# Fitting a nanobody to a streptococcal DUF4176 protein

The target is a DUF4176 domain-containing protein from Streptococcus, possibly a single domain of it, and the binding site is a mostly helical surface.

Target sequence: MTNEEYLQEIEQYIIQLKQYKEESKTLAAGMIGENFTQDEMFFVSALNRRVQFIDGIIVLLRERNLTCAGVLVRTQLDNLMRVFAAFISKDRQKFVDDYLKGKAIRNMLDVDDNKMTDVYLKGRISEYYPEIDEIYNRSSGYVHLSSVAFHETFWSDGENSLQFAIGFPPREELNIILIESAEVFCYFTKAEFDLFQKVSDSKSDFDKRLN

Starting nanobody: QVQLVESGGGLVQAGGSLRLSCAASGRTSDINPMGWFRQAPGKEREIVGAINILIDVTYYADSVRGRVTISRDYAQNTVYLQMNSLKPEDTAVYYCAATTLFSLYGFVRTGEADYWGQGTQVTVSS

Computed backbone of the complex, before any changes:
Amino acid sequence: MTNEEYLQEIEQYIIQLKQYKEESKTLAAGMIGENFTQDEMFFVSALNRRVQFIDGIIVLLRERNLTCAGVLVRTQLDNLMRVFAAFISKDRQKFVDDYLKGKAIRNMLDVDDNKMTDVYLKGRISEYYPEIDEIYNRSSGYVHLSSVAFHETFWSDGENSLQFAIGFPPREELNIILIESAEVFCYFTKAEFDLFQKVSDSKSDFDKRLN
Amino acid sequence: QVQLVESGGGLVQAGGSLRLSCAASGRTSDINPMGWFRQAPGKEREIVGAINILIDVTYYADSVRGRVTISRDYAQNTVYLQMNSLKPEDTAVYYCAATTLFSLYGFVRTGEADYWGQGTQVTVSS
């Protein structure tokens, strides 16, 4: 994929990301317009965090910064998992209070009295978003920091010579990995938004869905 | 498992418009992306456009970019191809296709799909 083709295709993802940003602002405004609770403050802060990550990845995708884009993809997954943990927690107000005091989520309990370890949460979220493991596992081969950093730096020109670049954007051969990184980021962003809408509609309905 | 049924093909004058529909039925929960391909007489099948239905991101081939739009009806599991400013070279059989790759650009690059419609003829006269 040439750099020109990349710039044309990446704009579709940037347009979608800007729409997600506006949807996040609208949802946050709706939460503030109701009785404002401590757990709603937690969710509004999570919405603001995702807006900041959206702004960040747009810059990185335009600059073709593959290494840093991969970091934001992983961090967006971590944001999704944290929000999901809050939604399935046994007592959401206690969850938020313990979280703000620095308690690790892996030591907190869900509605079934299970500790919310990373492995447990990954299993539970796949019940609602079955494609999430497939999307993450497929993309992690493209955005894994150690492999990406090596292939950005060194390559073969087919003439028995090693080529290298330091401090430059990736080769055009890596543009497809940037596109796929943007797609994965959009997916995690959409899944997180869906969770926020379900909480905005009803906490009771969300608890019933988990059972 | 999944059935794809195209409709909306026909004869149209150059400069005209057509809207193709693809209705998906069966076990549709796992299909993504969906898209449109075309095959003109004596030519290879080529992608027209595709949509990742989970994130609403679209791709369009350069030959049709700016003249076509892909949209969907969430309630009816239907994907549409709106074609405007039609040219005689747009004459082809148009196929709806779908896959379980969950990767828009993977679908676009390979041109391979798990499910295909039977096709609908579009004829653009000068």
């Amino acid at each position: 994929m040439t750099n020109e083709e990349y710039l044309q295709e990446i704009e579709q993802y940037i347009i979608q990301l800007k729409q997600y940003k506006e949807e996040s602002k609208t949802l946050a405004a709706g939460m503030i317009g109701e009785n404002f609770t401590q757990d709603e403050m937690f969710f509004v802060s999570a919405l603001n965090r995702r807006v900041q990550f959206i702004d960040g990845i747009i810059v990185l995708l335009r600059e073709r910064n593959l290494t840093c884009a991969g970091v934001l993809v992983r961090t967006q997954l971590d944001n999704l998992m944290r929000v999901f943990a809050a939604f399935i927690s046994k007592d959401r107000q206690k969850f938020v209070d313990d979280y703000l005091k620095g308690k690790a989520i892996r030591n907190m309990l869900d509605v079934d009295d299970n500790k919310m370890t990373d492995v447990y949460l990954k299993g539970r979220i796949s019940e609602y978003y079955p494609e999430i493991d497939e999307i993450y596992n497929r993309s992690s081969g493209y955005v894994h920091l150690s492999s990406v950093a090596f292939h950005e730096t060194f390559w073969s020109d087919g003439e028995n010579s090693l080529q290298f670049a330091i401090g430059f954007p990736p080769r055009e051969e890596l543009n497809i990995i940037l596109i796929e990184s943007a797609e994965v980021f959009c997916y995690f962003t959409k899944a997180e938004f869906d969770l926020f809408q379900k909480v905005s509609d009803s906490k009771s309905d969300f608890d019933k869905r988990l059972n | 498992q999944v059935q794809l049924v195209e409709s909306g093909g026909g004869l149209v004058q150059a400069g005209g418009s057509l809207r193709l529909s693809c209705a998906a039925s069966g076990r549709t929960s796992d299909i993504n992306p969906m898209g449109w391909f075309r095959q003109a007489p004596g030519k290879e099948r080529e992608i027209v456009g595709a949509i990742n239905i989970l994130i609403d991101v679209t791709y369009y081939a350069d030959s049709v970019r700016g003249r076509v739009t892909i949209s969907r009806d969430y309630a009816q599991n239907t994907v549409y191809l709106q074609m405007n400013s039609l040219k005689p070279e747009d004459t082809a059989v148009y196929y709806c296709a779908a896959t379980t790759l969950f990767s828009l650009y993977g679908f676009v690059r390979t041109g391979e799909a798990d499910y295909w419609g039977q096709g609908t003829q579009v004829t653009v006269s000068s």

All structures and outcomes here are computed predictions, not laboratory measurements. Residues are numbered sequentially along each chain, without an antibody scheme.

The site mixes charged and hydrophobic side chains. In the nanobody's CDR2 loop, Asn52 hydrogen-bonds to target Glu183, while Leu54 and Ile55 rest against target Tyr187. In CDR3, Phe102 meets target Glu131 and Ile135, and Tyr105 lies across target Met1, Ile176 and Ile179. Each variant is built on the best design so far, called the baseline, and compared with it.

## Variant 1: T58S and S103F

Looking at T58S with S103F, the predicted binding verdict is strongly favorable. In CDR3, Ser103 only grazes the target, whereas Phe103 settles against target Arg138, Glu180 and Val184, plausibly filling space that serine leaves open. CDR2 position 58 brushes target Gln12 either way. The visible change is at 103, but the substitutions arrive together, and both enter the baseline.

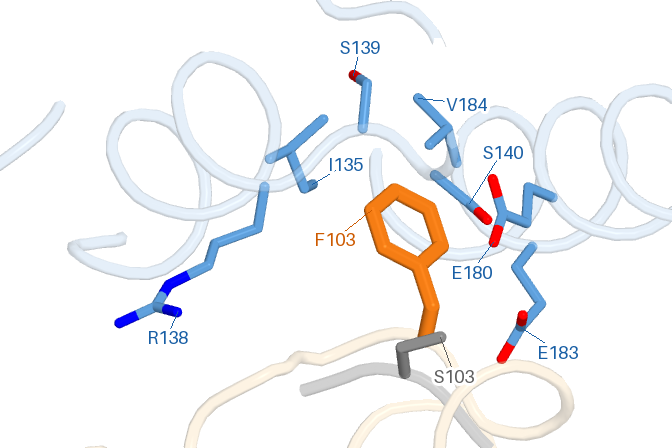
S103F is shown with the old side chain gray, the new one orange and target residues, including Arg138, Glu180 and Val184, blue. The close-ups each come from a single predicted structure, whose polar contacts are dashed; the text follows the consensus of the predictions, so the two can differ.

## Variant 2: L54V and F103S

When L54V and F103S are evaluated for binding, the computed call is neutral. Val54 keeps target Tyr187 but loses leucine's contact with target Glu131 and its backbone hydrogen bond to target Lys190. Ser103 gives up the ring's packing. These losses do not explain the tie, which cautions against crediting Phe103 alone for the earlier gain. The baseline stays.

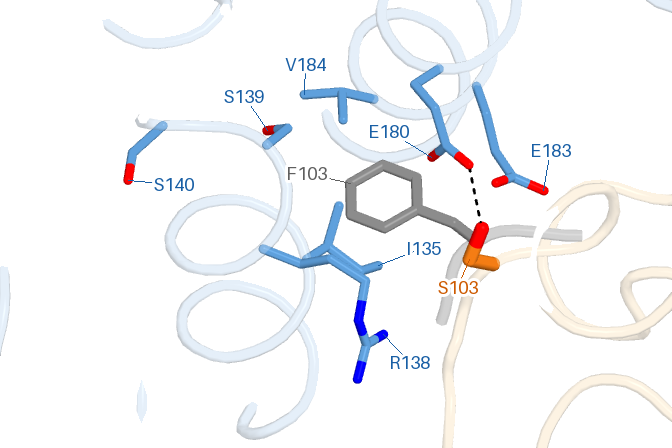
F103S is shown beside target Arg138, Glu180, Glu183 and Val184.

## Variant 3: Y59I and Y105L

Y59I with Y105L, compared with the baseline, is predicted to preserve affinity. CDR2 position 59 still leans on target Glu9. Leu105 no longer reaches that glutamate but retains target Met1, Ile176 and Ile179, suggesting that an aliphatic side chain can cover this hydrophobic patch. Neither substitution is kept.

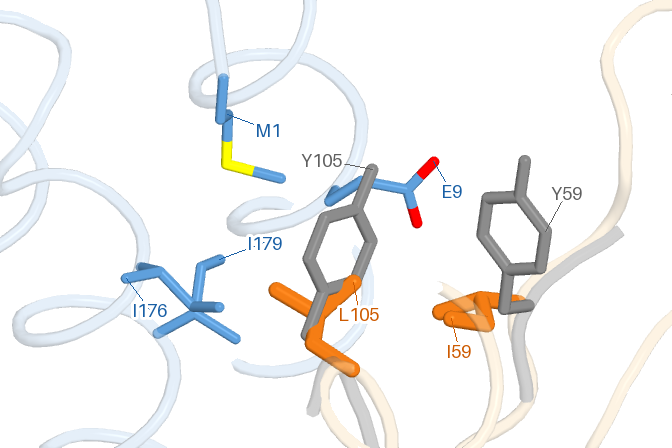
Y105L and Y59I appear with target Met1, Glu9, Ile176 and Ile179.

## Variant 4: N52D and R109Q

For N52D with R109Q, the modelled binding verdict is strongly unfavorable. Asn52's hydrogen bond to target Glu183 gives way to two neighboring negative charges, a likely source of repulsion, although Asp52 bonds to target Tyr187. Binder Phe102 also trades away its packing against target Ile135, Glu183 and Tyr187 for other contacts. In CDR3, Gln109 sits more snugly on target Ile176 than arginine does, but the pair is dropped.

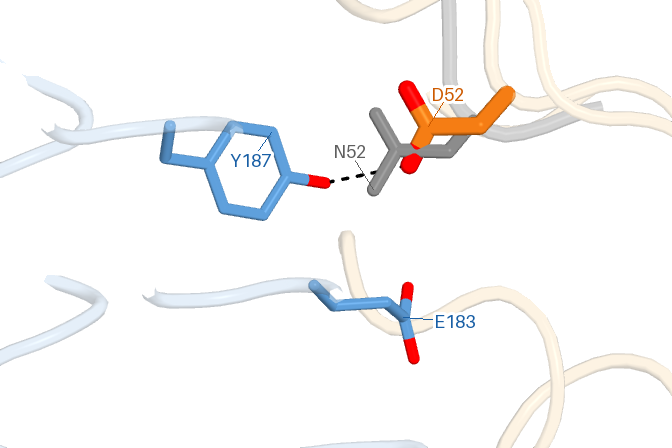
N52D is drawn with target Glu183 and Tyr187.

## Variant 5: L54P and F103H

L54P and F103H are assessed together, and the predicted effect on binding is unfavorable. Pro54 loses target Glu131 and Lys190, and may constrain the loop. His103 leaves phenylalanine's contacts to hydrogen-bond with target Ser139, Glu183 and the Ile135 backbone. These polar contacts apparently do not repay the losses, and the baseline stands.

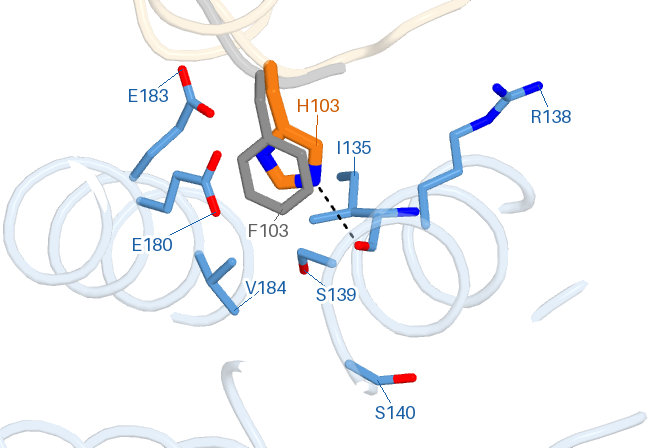
F103H appears among target Ile135, Arg138, Ser139 and Glu183.

## Variant 6: T100L and F103S

Relative to the baseline, T100L with F103S is predicted to reduce affinity. Ser103 now hydrogen-bonds to target Arg138 and Glu180 but loses target Val184. CDR3 position 100 has no lasting target contact with either side chain. Because F103S is tolerated in variant 2, its companion substitution may matter, perhaps through loop shape. Both are set aside.

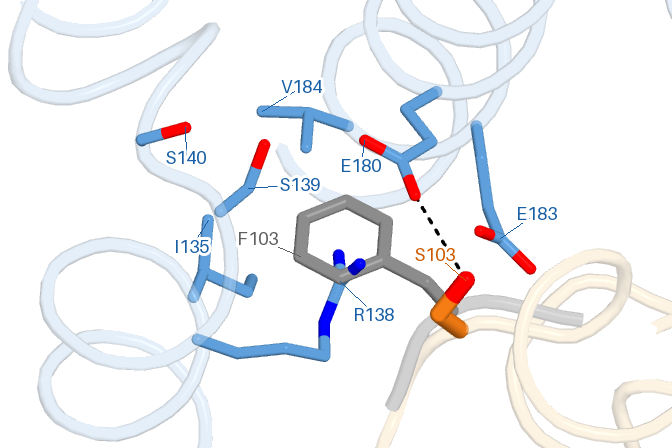
F103S is drawn near target Arg138, Glu180 and Val184.

## Variant 7: F103W, L104A and Y105H

Looking at F103W, L104A and Y105H, the computed binding verdict is strongly unfavorable. Trp103 exchanges target Glu180 for Ile135 and Glu183, and Ala104 keeps the backbone hydrogen bond to target Glu183. His105 bonds to that glutamate too but abandons target Met1, Glu9 and Ile179, while framework Arg65 loses its salt bridge to target Glu9. Uncovering the hydrophobic patch may contribute. None is retained.

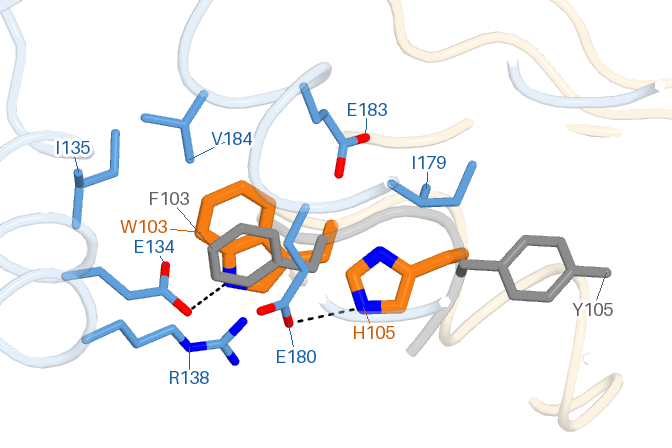
F103W and Y105H appear with target Ile135, Arg138, Ile179 and Glu183.

## Variant 8: V57W and Y105M

On evaluation of V57W with Y105M, the call on predicted binding is strongly unfavorable. In the baseline, CDR2's Val57 nestles against target Tyr13 and Gln16, and Tyr105 covers the patch around target Ile179. The variant cannot be placed reliably on the target, so there are no new contacts to interpret. Crowding by tryptophan is only a guess, and the pair is discarded.

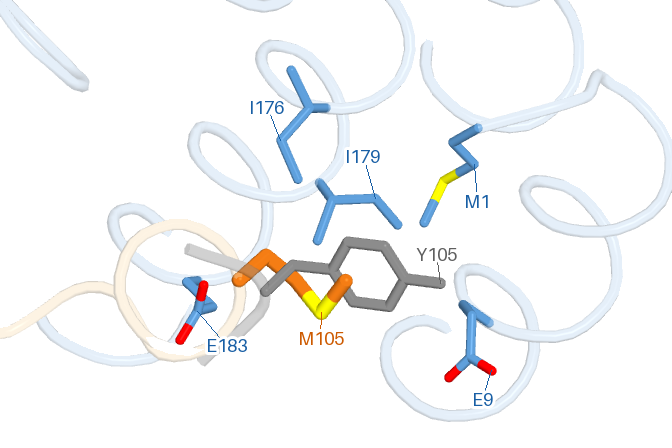
Y105M is shown with target Met1, Glu9, Ile176 and Ile179.

## Variant 9: Y59W, L101R and Y105R

Y59W, L101R and Y105R together are predicted to enhance affinity over the baseline. Arg105 gives up target Ile176 but retains Met1 and Ile179 and forms a salt bridge with target Glu9, as binder Arg65 loses its own. A long hydrocarbon stem with a positive tip seems suited to this mixed surface. Trp59 still rests on target Glu9, and CDR3 position 101 still only skims target Glu134 and Arg138. Binder Phe103 picks up target Tyr142. All three substitutions carry forward.

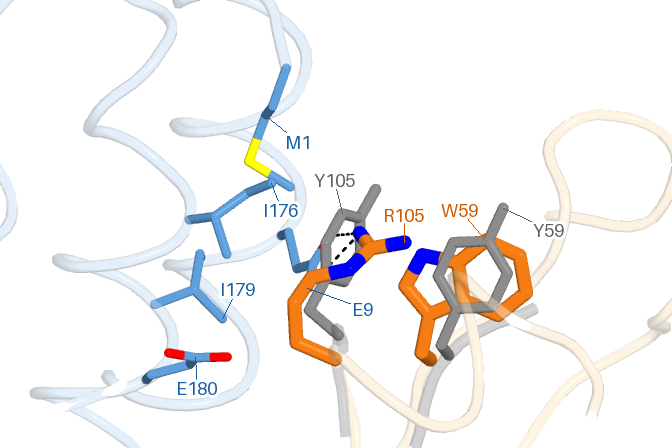
Y105R and Y59W are drawn with target Met1, Glu9, Ile176 and Ile179.

## Variant 10: P33I and I55T

For P33I with I55T, the predicted binding verdict is neutral. CDR1 position 33 makes no persistent target contact before or after. Thr55 loses packing against target Glu183 but preserves target Cys186, Tyr187 and the backbone hydrogen bond to target Tyr20, perhaps because it branches like isoleucine. Binder Ser58 gains a hydrogen bond to target Gln12. The baseline is unchanged.

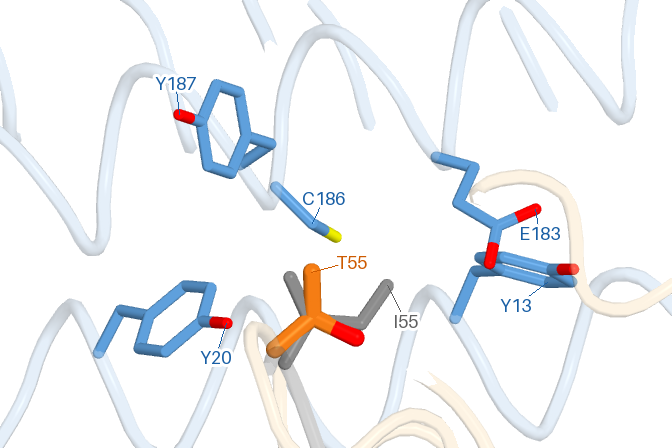
I55T appears beside target Tyr20, Glu183, Cys186 and Tyr187.

## Variant 11: P33I and G106E

P33I and G106E are evaluated for binding, and the computed call is favorable. In CDR3, Gly106 merely brushes target Tyr142, whereas Glu106 forms a salt bridge with target Arg138, despite lying near the negative target Glu180. Binder Phe103 exchanges target Tyr142 for Glu134 and Ile135, and binder Phe102 adds target Val184. The salt bridge is a plausible cause, though Ile33, still without a steady contact, could act indirectly. Both join the baseline.

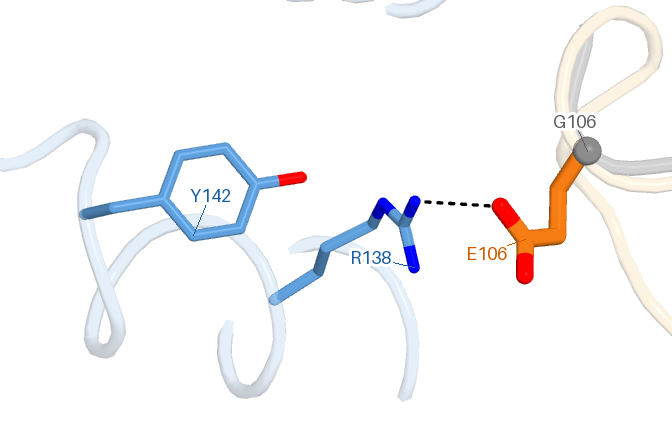
G106E is shown with target Arg138 and Tyr142.

## Variant 12: F102L and R105G

Compared with the baseline, F102L with R105G is expected to reduce affinity. Leu102 loses target Ile135, Glu183 and Val184, and its backbone hydrogen bond moves from target Glu134 to Tyr187. Gly105, lacking a side chain, forfeits both the salt bridge to target Glu9 and the packing on target Met1 and Ile179. Either loss could matter, and neither substitution is kept.

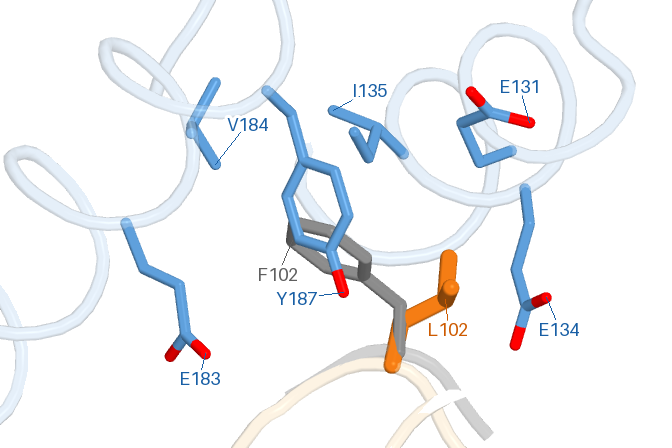
F102L is drawn among target Glu131, Ile135, Val184 and Tyr187.

## Variant 13: L54I and L104F

Looking at L54I with L104F, the modelled binding verdict is strongly unfavorable. Ile54 holds target Tyr187 but loses Glu131. Phe104 keeps the backbone bond to target Glu183 and adds packing there, while framework Asp62 comes near the like-charged target Glu5. Repulsion or extra bulk may contribute, but these modest changes do not explain so large a drop. The baseline remains.

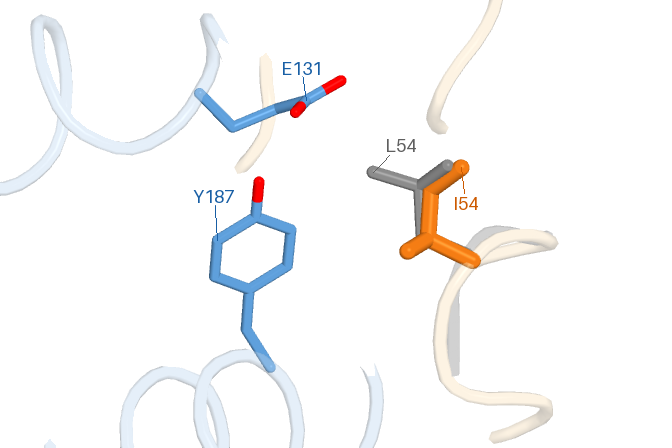
L54I appears next to target Glu131 and Tyr187.

## Variant 14: N52T, L54A and L104V

When N52T, L54A and L104V are assessed, the call on predicted binding is strongly unfavorable. Thr52 lacks asparagine's hydrogen bond to target Glu183, Ala54 loses target Glu131, and Val104 retains its backbone bond. Binder Phe102 slips off target Ile135, and framework Asp62 again approaches target Glu5. Alongside variant 4, this suggests that Asn52 matters, though neither variant isolates it. All three are dropped.

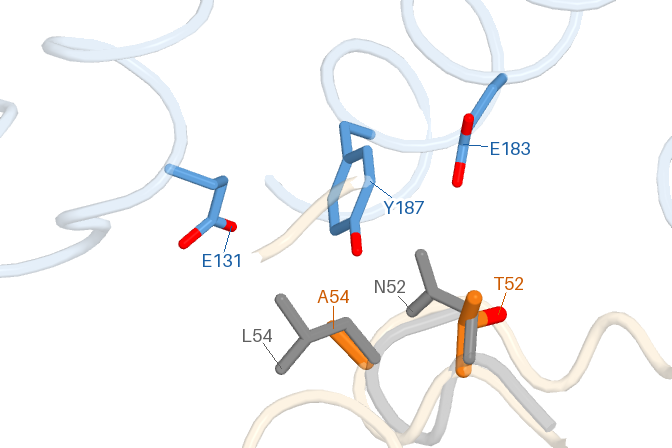
L54A and N52T are shown with target Glu131, Glu183 and Tyr187.

## Variant 15: D56Q and R101H

D56Q with R101H is predicted to weaken affinity relative to the baseline. In CDR2, Asp56 lightly touches target Gln16 and Lys190, and Gln56 reaches only the former. Position 101 grazes target Glu134 either way. Each substitution removes a charge near an opposite one, so longer-range attraction may suffer, but direct contacts explain little. Neither is adopted.

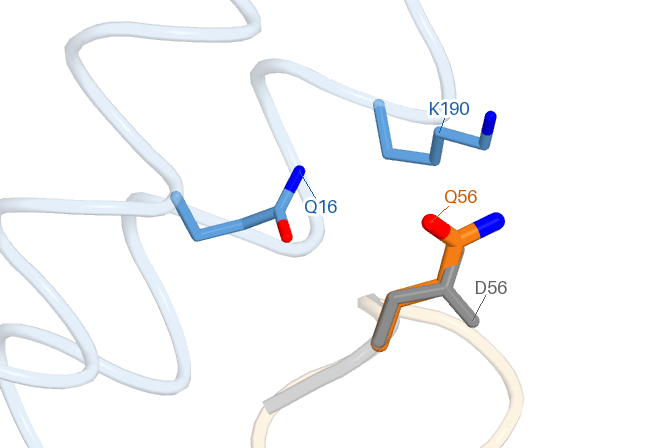
D56Q is drawn beside target Gln16 and Lys190.

## Variant 16: L54Q and F102Y

For L54Q with F102Y, the computed binding verdict is neutral. Gln54 keeps target Tyr187 and loses Glu131. Tyr102 gives up target Ile135, Glu183 and Val184, adopting the same contacts as Leu102 in variant 12. That this arrangement is tolerated here hints that removing Arg105 is the costlier change there. The baseline holds.

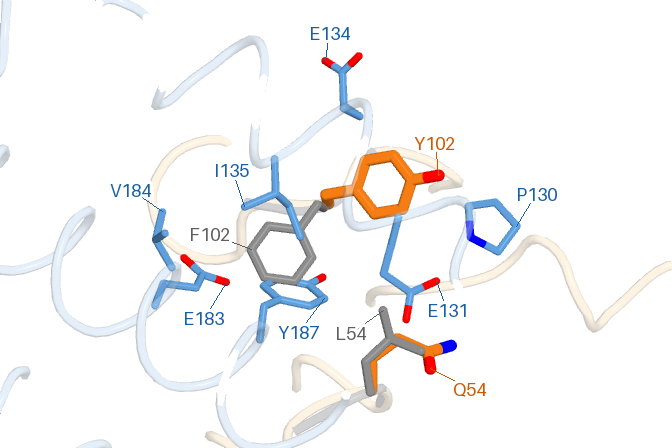
F102Y and L54Q appear with target Glu131, Glu134, Ile135 and Tyr187.

## What the target wants from a binder

The best design is variant 11, predicted to bind far better than the starting nanobody. It carries P33I, T58S, Y59W, L101R, S103F, Y105R and G106E.

Final sequence: QVQLVESGGGLVQAGGSLRLSCAASGRTSDINIMGWFRQAPGKEREIVGAINILIDVSWYADSVRGRVTISRDYAQNTVYLQMNSLKPEDTAVYYCAATTRFFLREFVRTGEADYWGQGTQVTVSS

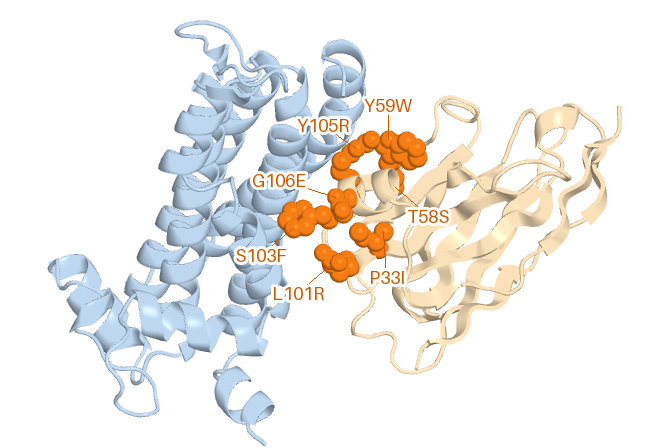
The final complex shows the target in pale blue, the nanobody in pale orange and the side chains that differ from the start as orange spheres.

The predictions favor a binder that hydrogen-bonds to target Glu183 through Asn52 and the backbone of Leu104, with hydrophobic packing around those bonds. Binder Leu54, Ile55 and Phe102 cover target Tyr187, Phe103 lies against target Ile135, Arg138 and Val184, and compact Val57 meets target Tyr13. They also favor complementary charges, with binder Arg105 facing target Glu9 and binder Glu106 facing target Arg138.

Some positions appear flexible. In the combinations tried, predicted affinity survives valine or glutamine at binder position 54, threonine at 55, isoleucine at 59, tyrosine at 102 and leucine at 105, while serine at 103 gives mixed results.

The predictions disfavor variants that replace binder Asn52 or Leu104, put tryptophan at 57, pull position 105 off its hydrophobic patch, or neutralize Asp56 and Arg101 together. Since every variant combines substitutions, these preferences are inferences about individual positions, and they are best applied with the neighboring residues in mind.